# Antibody Fv mutations against an HTH arsR-type domain-containing protein

The target is an HTH arsR-type domain-containing protein from Micrococcales: MDTVRIVDLTAIFAALANPKRRRILASLREPERHYQPNPGIDMREMGVCVSQVSAHLGVSAATASQFLAQLRDVGLLTSQRIGKFTYYQRNDQQVQAVADAVQSSI

The starting Fv, numbered sequentially along each chain: VH: QVQLVESGPGRVKPSQTLSLTCTVSGDSISSSFVKWNWIRQPAGKELEWIGRINQREIKHYNPSLKSRVTISVDRSKNEFSLTLNSVTAADTAVYFCGRAALIFKSDYWGQGTLVTVSS VL: AIQMTQSPSTLSASVGDRVTITCRASQDFEYMLAWYQQKPGKAPKLLIYDTDDLQSGVPTRFSGSGSGTEFTLTISSLQPDDFASYYCQQGSIHSTFGRGTKVEIK

Co-folded model of the target and the binder:
Amino acid sequence: MDTVRIVDLTAIFAALANPKRRRILASLREPERHYQPNPGIDMREMGVCVSQVSAHLGVSAATASQFLAQLRDVGLLTSQRIGKFTYYQRNDQQVQAVADAVQSSI
Amino acid sequence: QVQLVESGPGRVKPSQTLSLTCTVSGDSISSSFVKWNWIRQPAGKELEWIGRINQREIKHYNPSLKSRVTISVDRSKNEFSLTLNSVTAADTAVYFCGRAALIFKSDYWGQGTLVTVSS
Amino acid sequence: AIQMTQSPSTLSASVGDRVTITCRASQDFEYMLAWYQQKPGKAPKLLIYDTDDLQSGVPTRFSGSGSGTEFTLTISSLQPDDFASYYCQQGSIHSTFGRGTKVEIK
Repeated sequence: MDTVRIVDLTAIFAALANPKRRRILASLREPERHYQPNPGIDMREMGVCVSQVSAHLGVSAATASQFLAQLRDVGLLTSQRIGKFTYYQRNDQQVQAVADAVQSSI
Repeated sequence: QVQLVESGPGRVKPSQTLSLTCTVSGDSISSSFVKWNWIRQPAGKELEWIGRINQREIKHYNPSLKSRVTISVDRSKNEFSLTLNSVTAADTAVYFCGRAALIFKSDYWGQGTLVTVSS
Repeated sequence: AIQMTQSPSTLSASVGDRVTITCRASQDFEYMLAWYQQKPGKAPKLLIYDTDDLQSGVPTRFSGSGSGTEFTLTISSLQPDDFASYYCQQGSIHSTFGRGTKVEIK
């Protein structure tokens, strides 16, 4: 169950202070336009795993995993383990909450 | 706690459209990774998956039913719905709605509602 | 579409018996398999997900195993509450259930 977390704008801005982390978040609006699919998986439904992000950004698996964790830790992504892989989705509700907080607090 | 409740008419005439709604409480229809399913079971027969929808309105349908099925969400009411067109007696079944928390891990089910197709 | 062949269709057993139910898929699939128990007039109850992970609250006498195209549900010592129908479910894009196994008192 996704929840809208209390928006800590300082933590959010720190998580977004990297262009590649912002590219991850933006690309997950329409993952089918940016990522190669895994066989038998609809990424619009399931999101993307670390190796897909690694390939998309041209970074190591360790770096991709770190970027994904940084976005998840502030609630901008959600994750779920499926078999041996962890899949990540954009948390649209939290992204909207951040937008609202920026508009009302800055 | 998550609860799902099916609602709709108990009887539908042949050739008409079956429409059901599942009301969700204790969870948001907009939750990620969750799939909202319709499943049916004719009396004394096996379970048949009808289809699912997720929070981004990505839909997948049983190919044997795809030409007649629509599943949709109403976010304002926290509900999802089933429409099955051109029904026959073969569509008489108990209809369940369900939540799958992981890939096809259907951990919450409604109580089921019987729909009878008869004149 | 992936077809599931579940066997046996009916099984007669006594309390204390070891019961084994098998599902065979027509081809390999990306998602894992789930097992459900259903009693008459009731909704199915999830027992096992991801082939061998026990759902919370399910007794440990239930176990799952399998890989590739063949999967097994085992009840190590049948109890009176276990007389019911059992279904497997494969998790491809177009999910399917097995035809069920009715476990009856001998």

All structures here are predictions, and every binding outcome is computed from them rather than measured.

## Step 1: heavy R52->I and L102->A, light Y31->I

Predicted affinity falls sharply. In the parent sequence, heavy R52 forms a salt bridge with target E45, heavy L102 rests on target Q80, and light Y31 on target I41. Losing a charge and two larger side chains may explain the drop, but the variant cannot be placed reliably.

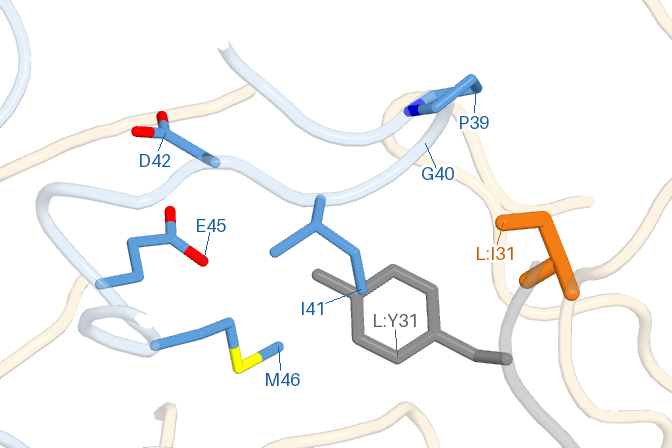
Light Y31->I near target I41, D42 and E45, with the old side chain gray, the new one orange and target residues blue. In every panel, a dashed line is a polar contact in that particular model; some don't hold up in repeat predictions, and the text doesn't count them.

## Step 2: heavy F33->Y, R56->L and L102->R

These mutations are predicted to destabilize the complex severely. Heavy F33 lies across the target strands at T78–Q80 and Y87–Q89, while heavy R56 pairs with target D92. Leucine cannot keep that salt bridge, and the other mutations add polarity at packing sites. With no dependable binding geometry, the cause stays uncertain.

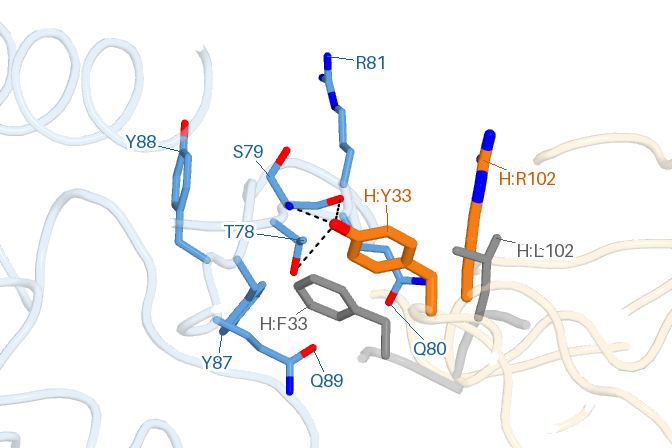
Heavy F33->Y and L102->R near target T78, Q80 and Y87.

## Step 3: heavy R52->K, light Y31->E

The predicted effect is strongly negative. Lysine keeps the charge facing target E45 but lacks arginine's broad hydrogen-bonding group, and glutamate replaces a ring that sits against hydrophobic target I41. Either could be costly, though the model settles on no clear arrangement.

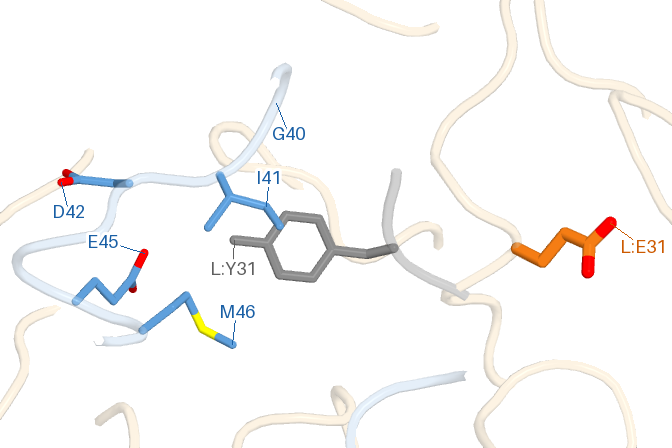
Light Y31->E, laid onto the parent's pose, near target G40, I41 and D42.

## Step 4: heavy S32->V and F33->N

Predicted affinity rises, and both mutations enter the parent sequence. Heavy position 32 trades hydrogen bonds with target D2 and T78 for packing against target T78, Q89 and N91. Heavy position 33 does the reverse, exchanging aromatic packing for hydrogen bonds to target T78 and Q89. This swap of roles may suit the polar strand surface.

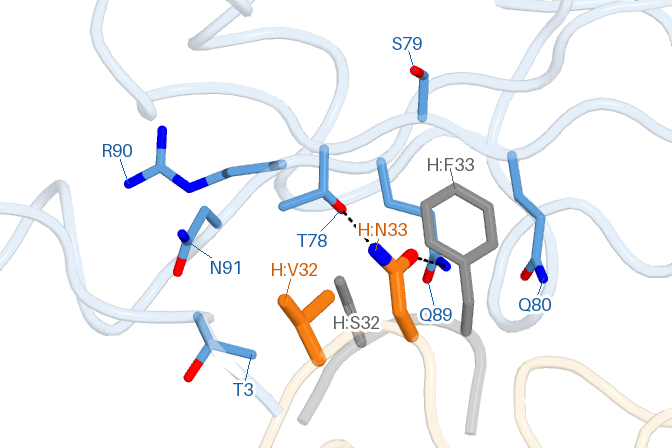
Heavy S32->V and F33->N beside target T78, Q89 and N91.

## Step 5: heavy N33->T, R52->G and I103->V, light Y31->S

The result is a large fall in predicted affinity. Heavy T33 touches target Q80 but lacks asparagine's hydrogen bonds, while heavy G52 and light S31 make no lasting contact. Heavy K35 takes over the salt bridge to target E45, and heavy V103 meets target M46, apparently without making up for the losses.

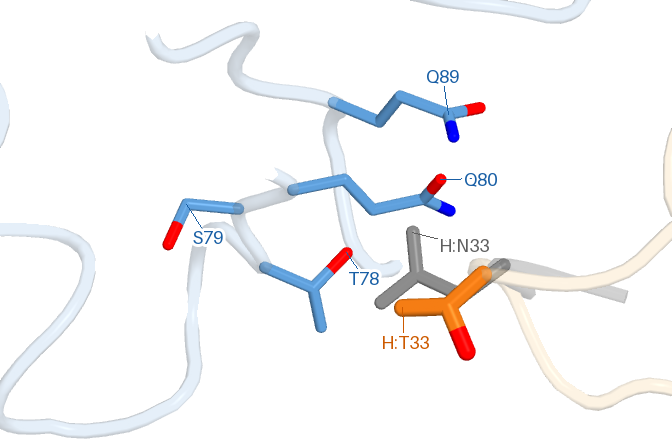
Heavy N33->T near target T78, Q80 and Q89.

## Step 6: heavy D27->T and S30->D

Predicted affinity is about unchanged, so the parent sequence stays. Heavy position 27 lets go of target M1, while heavy D30 settles against target Q93. These contacts may offset each other or simply matter little.

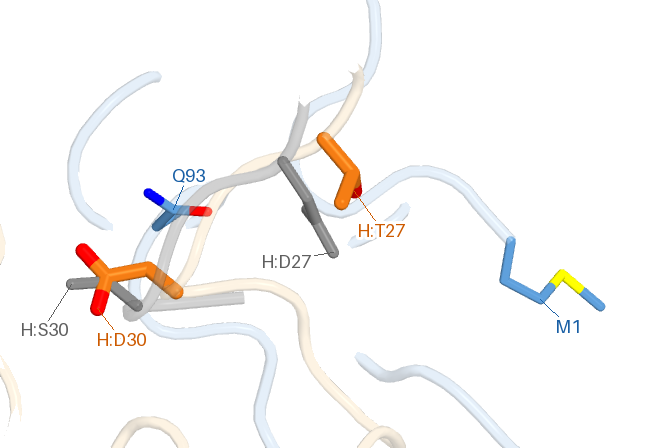
Heavy D27->T and S30->D with target M1 and Q93.

## Step 7: heavy L102->Q and I103->G

This pair is predicted to stabilize the complex and is carried forward. Heavy L102 packs against target Q80 and I82; glutamine keeps the first contact and hydrogen-bonds to the target R81 backbone. Heavy I103 only grazes the target, whereas the glycine backbone bonds to target Q80.

Heavy K35 also gains a bond to target Q80, and both it and heavy F104 reach target M46. Removing a branched side chain plausibly lets the loop fit closer.

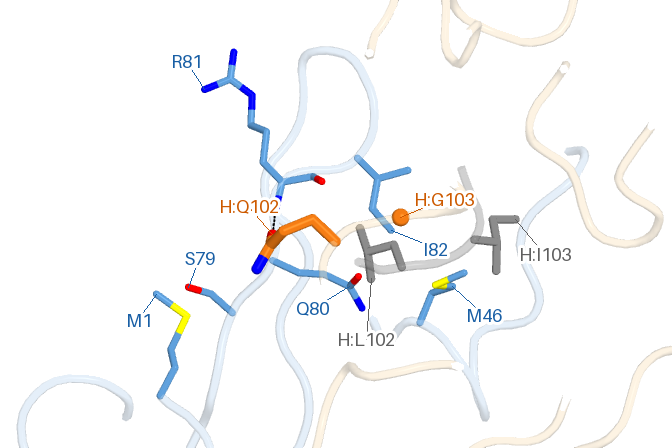
Heavy L102->Q and I103->G near target M46, Q80 and R81, with the old binder laid onto the new pose.

## Step 8: heavy S31->F, H60->M, G103->I and F104->H

Predicted affinity falls steeply. Restoring heavy I103 removes the backbone bond to target Q80, heavy H104 leaves hydrophobic target I41 and M46, and heavy M60 lacks histidine's hydrogen bond to target D42. Light-chain bonds to target G40 and G83 also disappear. Heavy F31 gains packing on target D2 and T3, seemingly too little to compensate.

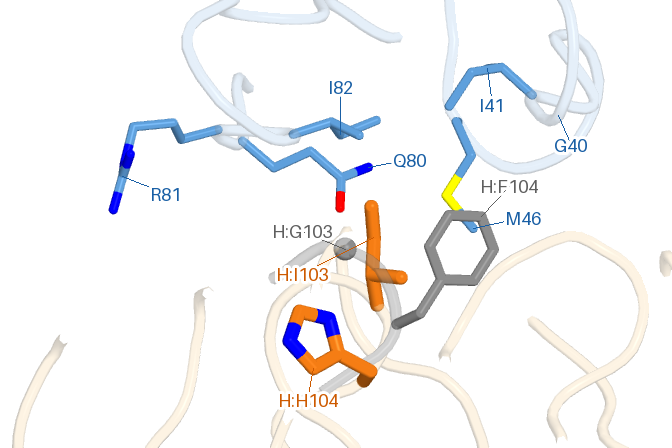
Heavy G103->I and F104->H near target I41, M46 and Q80.

## Step 9: heavy S31->D and H60->F, light D52->S and I93->L

The predicted effect is neutral, and nothing is kept. Heavy F60 and light L93 lose hydrogen bonds to target D42 and G40, respectively, but still lie against that loop. New packing of heavy F60 on target E45 and heavy D31 on target T3 may balance this. Light S52 gives up only a marginal contact.

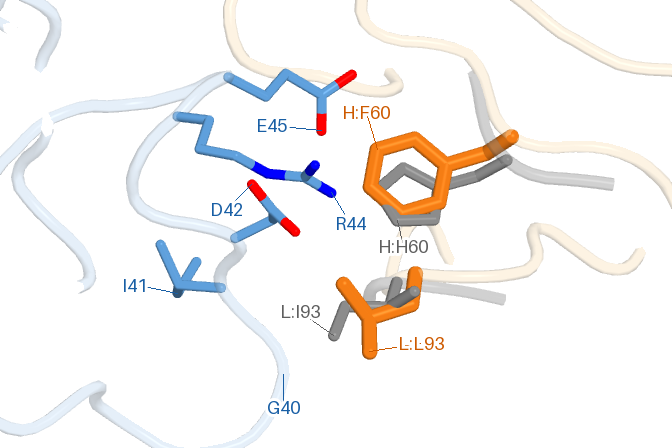
Light I93->L and heavy H60->F beside target G40, D42 and E45.

## Step 10: heavy S31->R, V32->I and K35->R, light E30->V

The predicted effect is positive, giving a new parent sequence. Heavy I32 packs against target T3, T78 and N91, where valine meets T78 and Q89. Heavy R35 keeps lysine's contacts with target E45, M46 and Q80, while heavy R31 and light V30 only brush the target. Better packing or more positive charge near acidic target residues could contribute, but no mutation is tested alone.

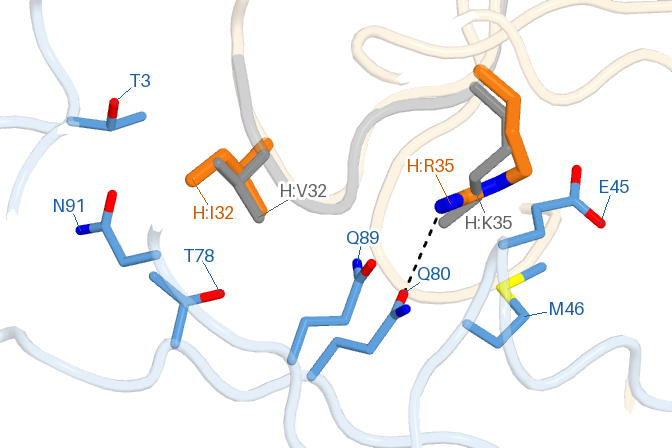
Heavy V32->I and K35->R with target T3, E45, T78 and Q80.

## Step 11: heavy Q55->N, light T51->D and D53->T

Together these are predicted to destabilize the complex greatly. Heavy position 55 loses a faint contact with target Q89, and neither light position engages the target before or after. Elsewhere, heavy R56 loses its bond to the target R29 backbone, and light I93 its packing on target D42. These small changes do not readily explain so large a drop.

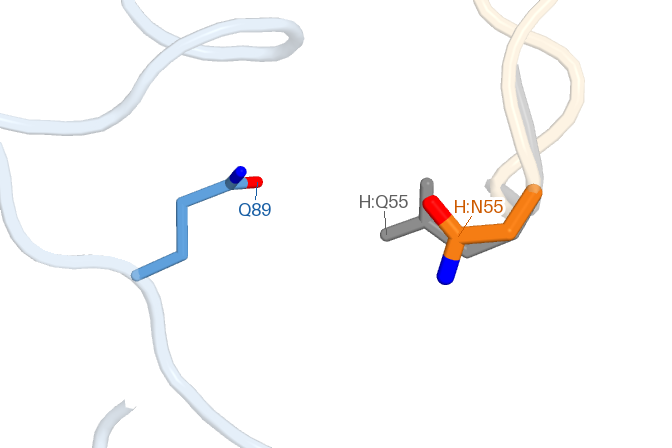
Heavy Q55->N near target Q89.

## Step 12: heavy K59->T and S106->L

Predicted affinity holds roughly level, and the parent sequence is retained. Neither position contacts the target steadily in either form. Gains and losses elsewhere, mostly in the light chain, appear to cancel.

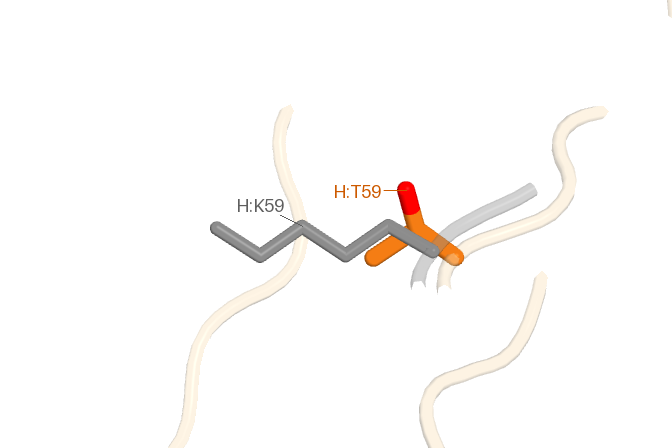
Heavy K59->T, with no target residue close enough to draw.

## Step 13: heavy K105->Y, light F29->V and M32->G

Predicted affinity rises, and all three mutations are kept. Heavy position 105 and light position 29 make no stable target contact, and light G32 gives up methionine's packing on target I41 and I82. However, the backbones of heavy N33 and A101 now bond to target Q80, and light Y31 reaches target Y87. The benefit may be indirect, with smaller light-chain residues letting the loops reseat.

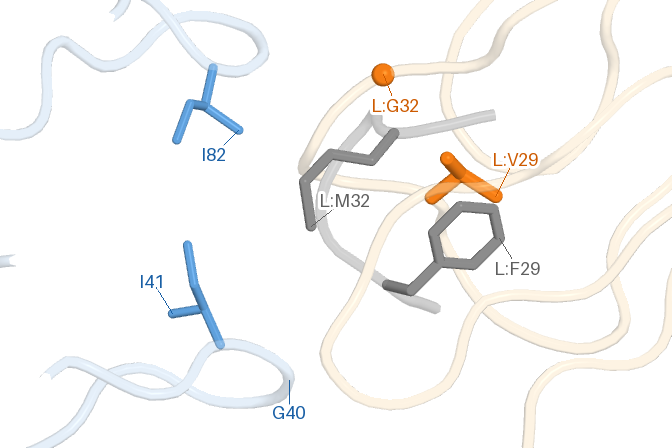
Light M32->G and F29->V near target G40, I41 and I82.

## Step 14: heavy I32->T, light D50->N and I93->D

There is little change in predicted affinity, and the set is not adopted. Heavy T32 loosens isoleucine's packing, while light N50 keeps the bond to the target G83 backbone and adds one to that of R81. Light D93 gains a bond to the target D42 backbone but approaches the like charge of target E45. The effects may balance.

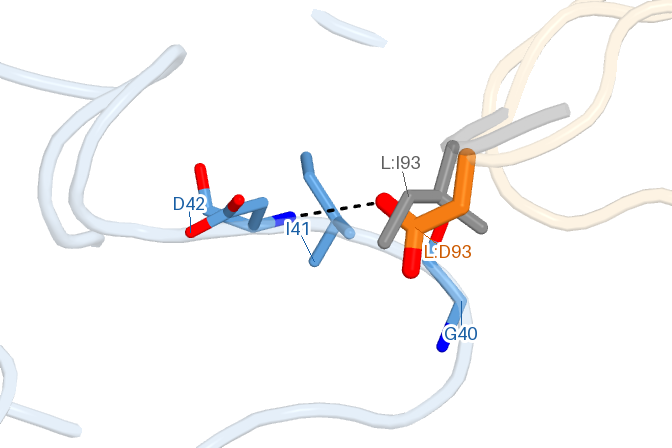
Light I93->D beside target G40, I41 and D42.

## Step 15: heavy I32->L, R52->H and I58->L, light I93->P

Here the predicted effect is negative. Both leucines keep the isoleucines' partners, but heavy H52 replaces the salt bridge to target E45 with a hydrogen bond. Light P93, which has no backbone NH, loses the bond to target G40. Three heavy-chain bonds to target Q80 and R81 also vanish, so several losses could share the blame.

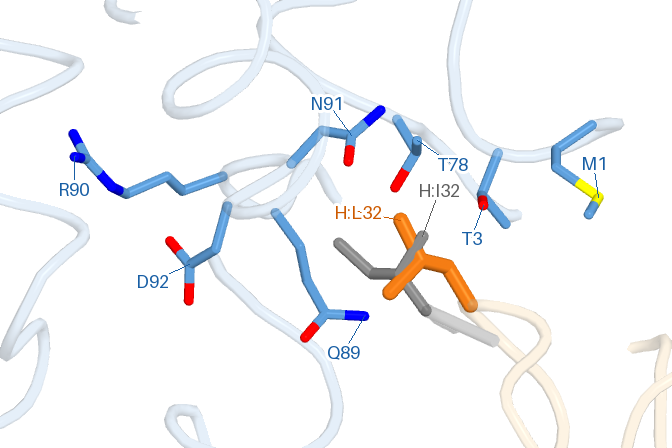
Heavy I32->L near target T3, T78 and N91.

## Step 16: heavy H60->Y, light D50->S and S92->N

Predicted affinity falls far below that of the parent sequence. Heavy Y60 still bonds to target D42, and light N92 gains packing on target G40, but light S50 loses the bond to the target G83 backbone. Heavy N33, A101 and Q102 also lose bonds to target Q80 and R81, suggesting a poorer fit along that strand.

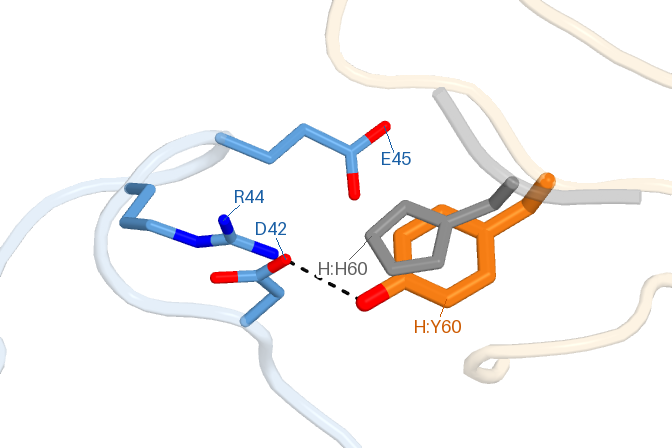
Heavy H60->Y beside target D42, R44 and E45.

## Step 17: heavy R35->H, light D50->E

The pair is predicted to destabilize the complex. Heavy H35 bonds to target E45 instead of Q80, and heavy R52 loses its packing on target E45. Light E50 keeps its charge but loses the bond to target G83, which suggests that side-chain length matters there.

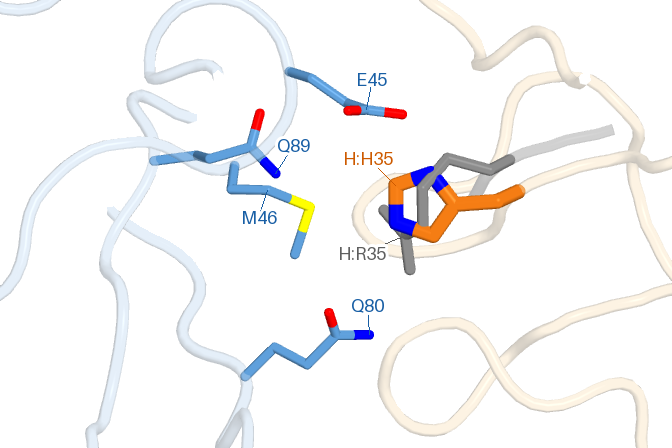
Heavy R35->H near target E45, M46 and Q80.

## The resulting design

The best design comes from step 13 and combines the mutations of steps 4, 7, 10 and 13. Its predicted affinity is far above that of the starting Fv, and its interface is modelled with confidence.

Its sequence: VH: QVQLVESGPGRVKPSQTLSLTCTVSGDSISRINVRWNWIRQPAGKELEWIGRINQREIKHYNPSLKSRVTISVDRSKNEFSLTLNSVTAADTAVYFCGRAAQGFYSDYWGQGTLVTVSS VL: AIQMTQSPSTLSASVGDRVTITCRASQDVVYGLAWYQQKPGKAPKLLIYDTDDLQSGVPTRFSGSGSGTEFTLTISSLQPDDFASYYCQQGSIHSTFGRGTKVEIK

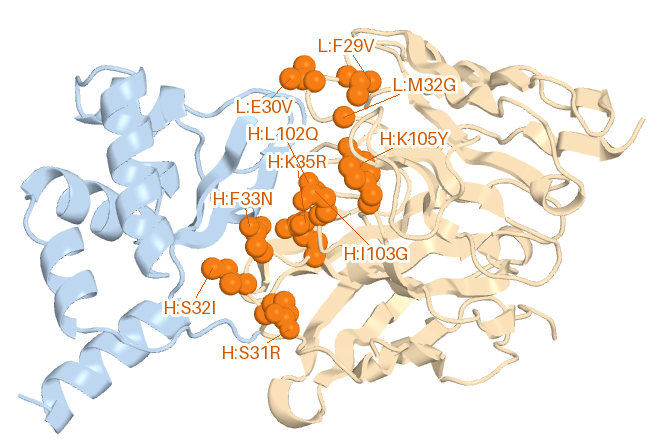
The whole final complex, with the target pale blue, the binder pale orange and side chains that differ from the start as orange spheres.

## What the predictions favor

Because mutations come in groups, preferences at single positions are inferences. Along the target strands, the predictions favor hydrogen bonding. Heavy R35 and the backbones of heavy N33, A101 and G103 converge on target Q80, while the amides of heavy N33 and Q102 reach target Q89 and the R81 backbone. Heavy I32 adds branched hydrophobic packing beside target T78. At light position 50, aspartate or asparagine reaches the target G83 backbone, whereas serine and glutamate miss that bond.

Arginines suit the acidic residues: heavy R31, R52 and R56 pair with target D2, E45 and D92, respectively. The target loop from P39 to M46 takes aromatic packing from heavy F104 and light Y31, supported by heavy I58, heavy H60 and the more tolerant light position 93.

The predictions argue against replacing heavy R52 or light Y31, since every variant doing so fares worse. They also disfavor the set that restores bulk at heavy position 103 and makes 104 polar, and changes that break the hydrogen bonds around target Q80 and R81.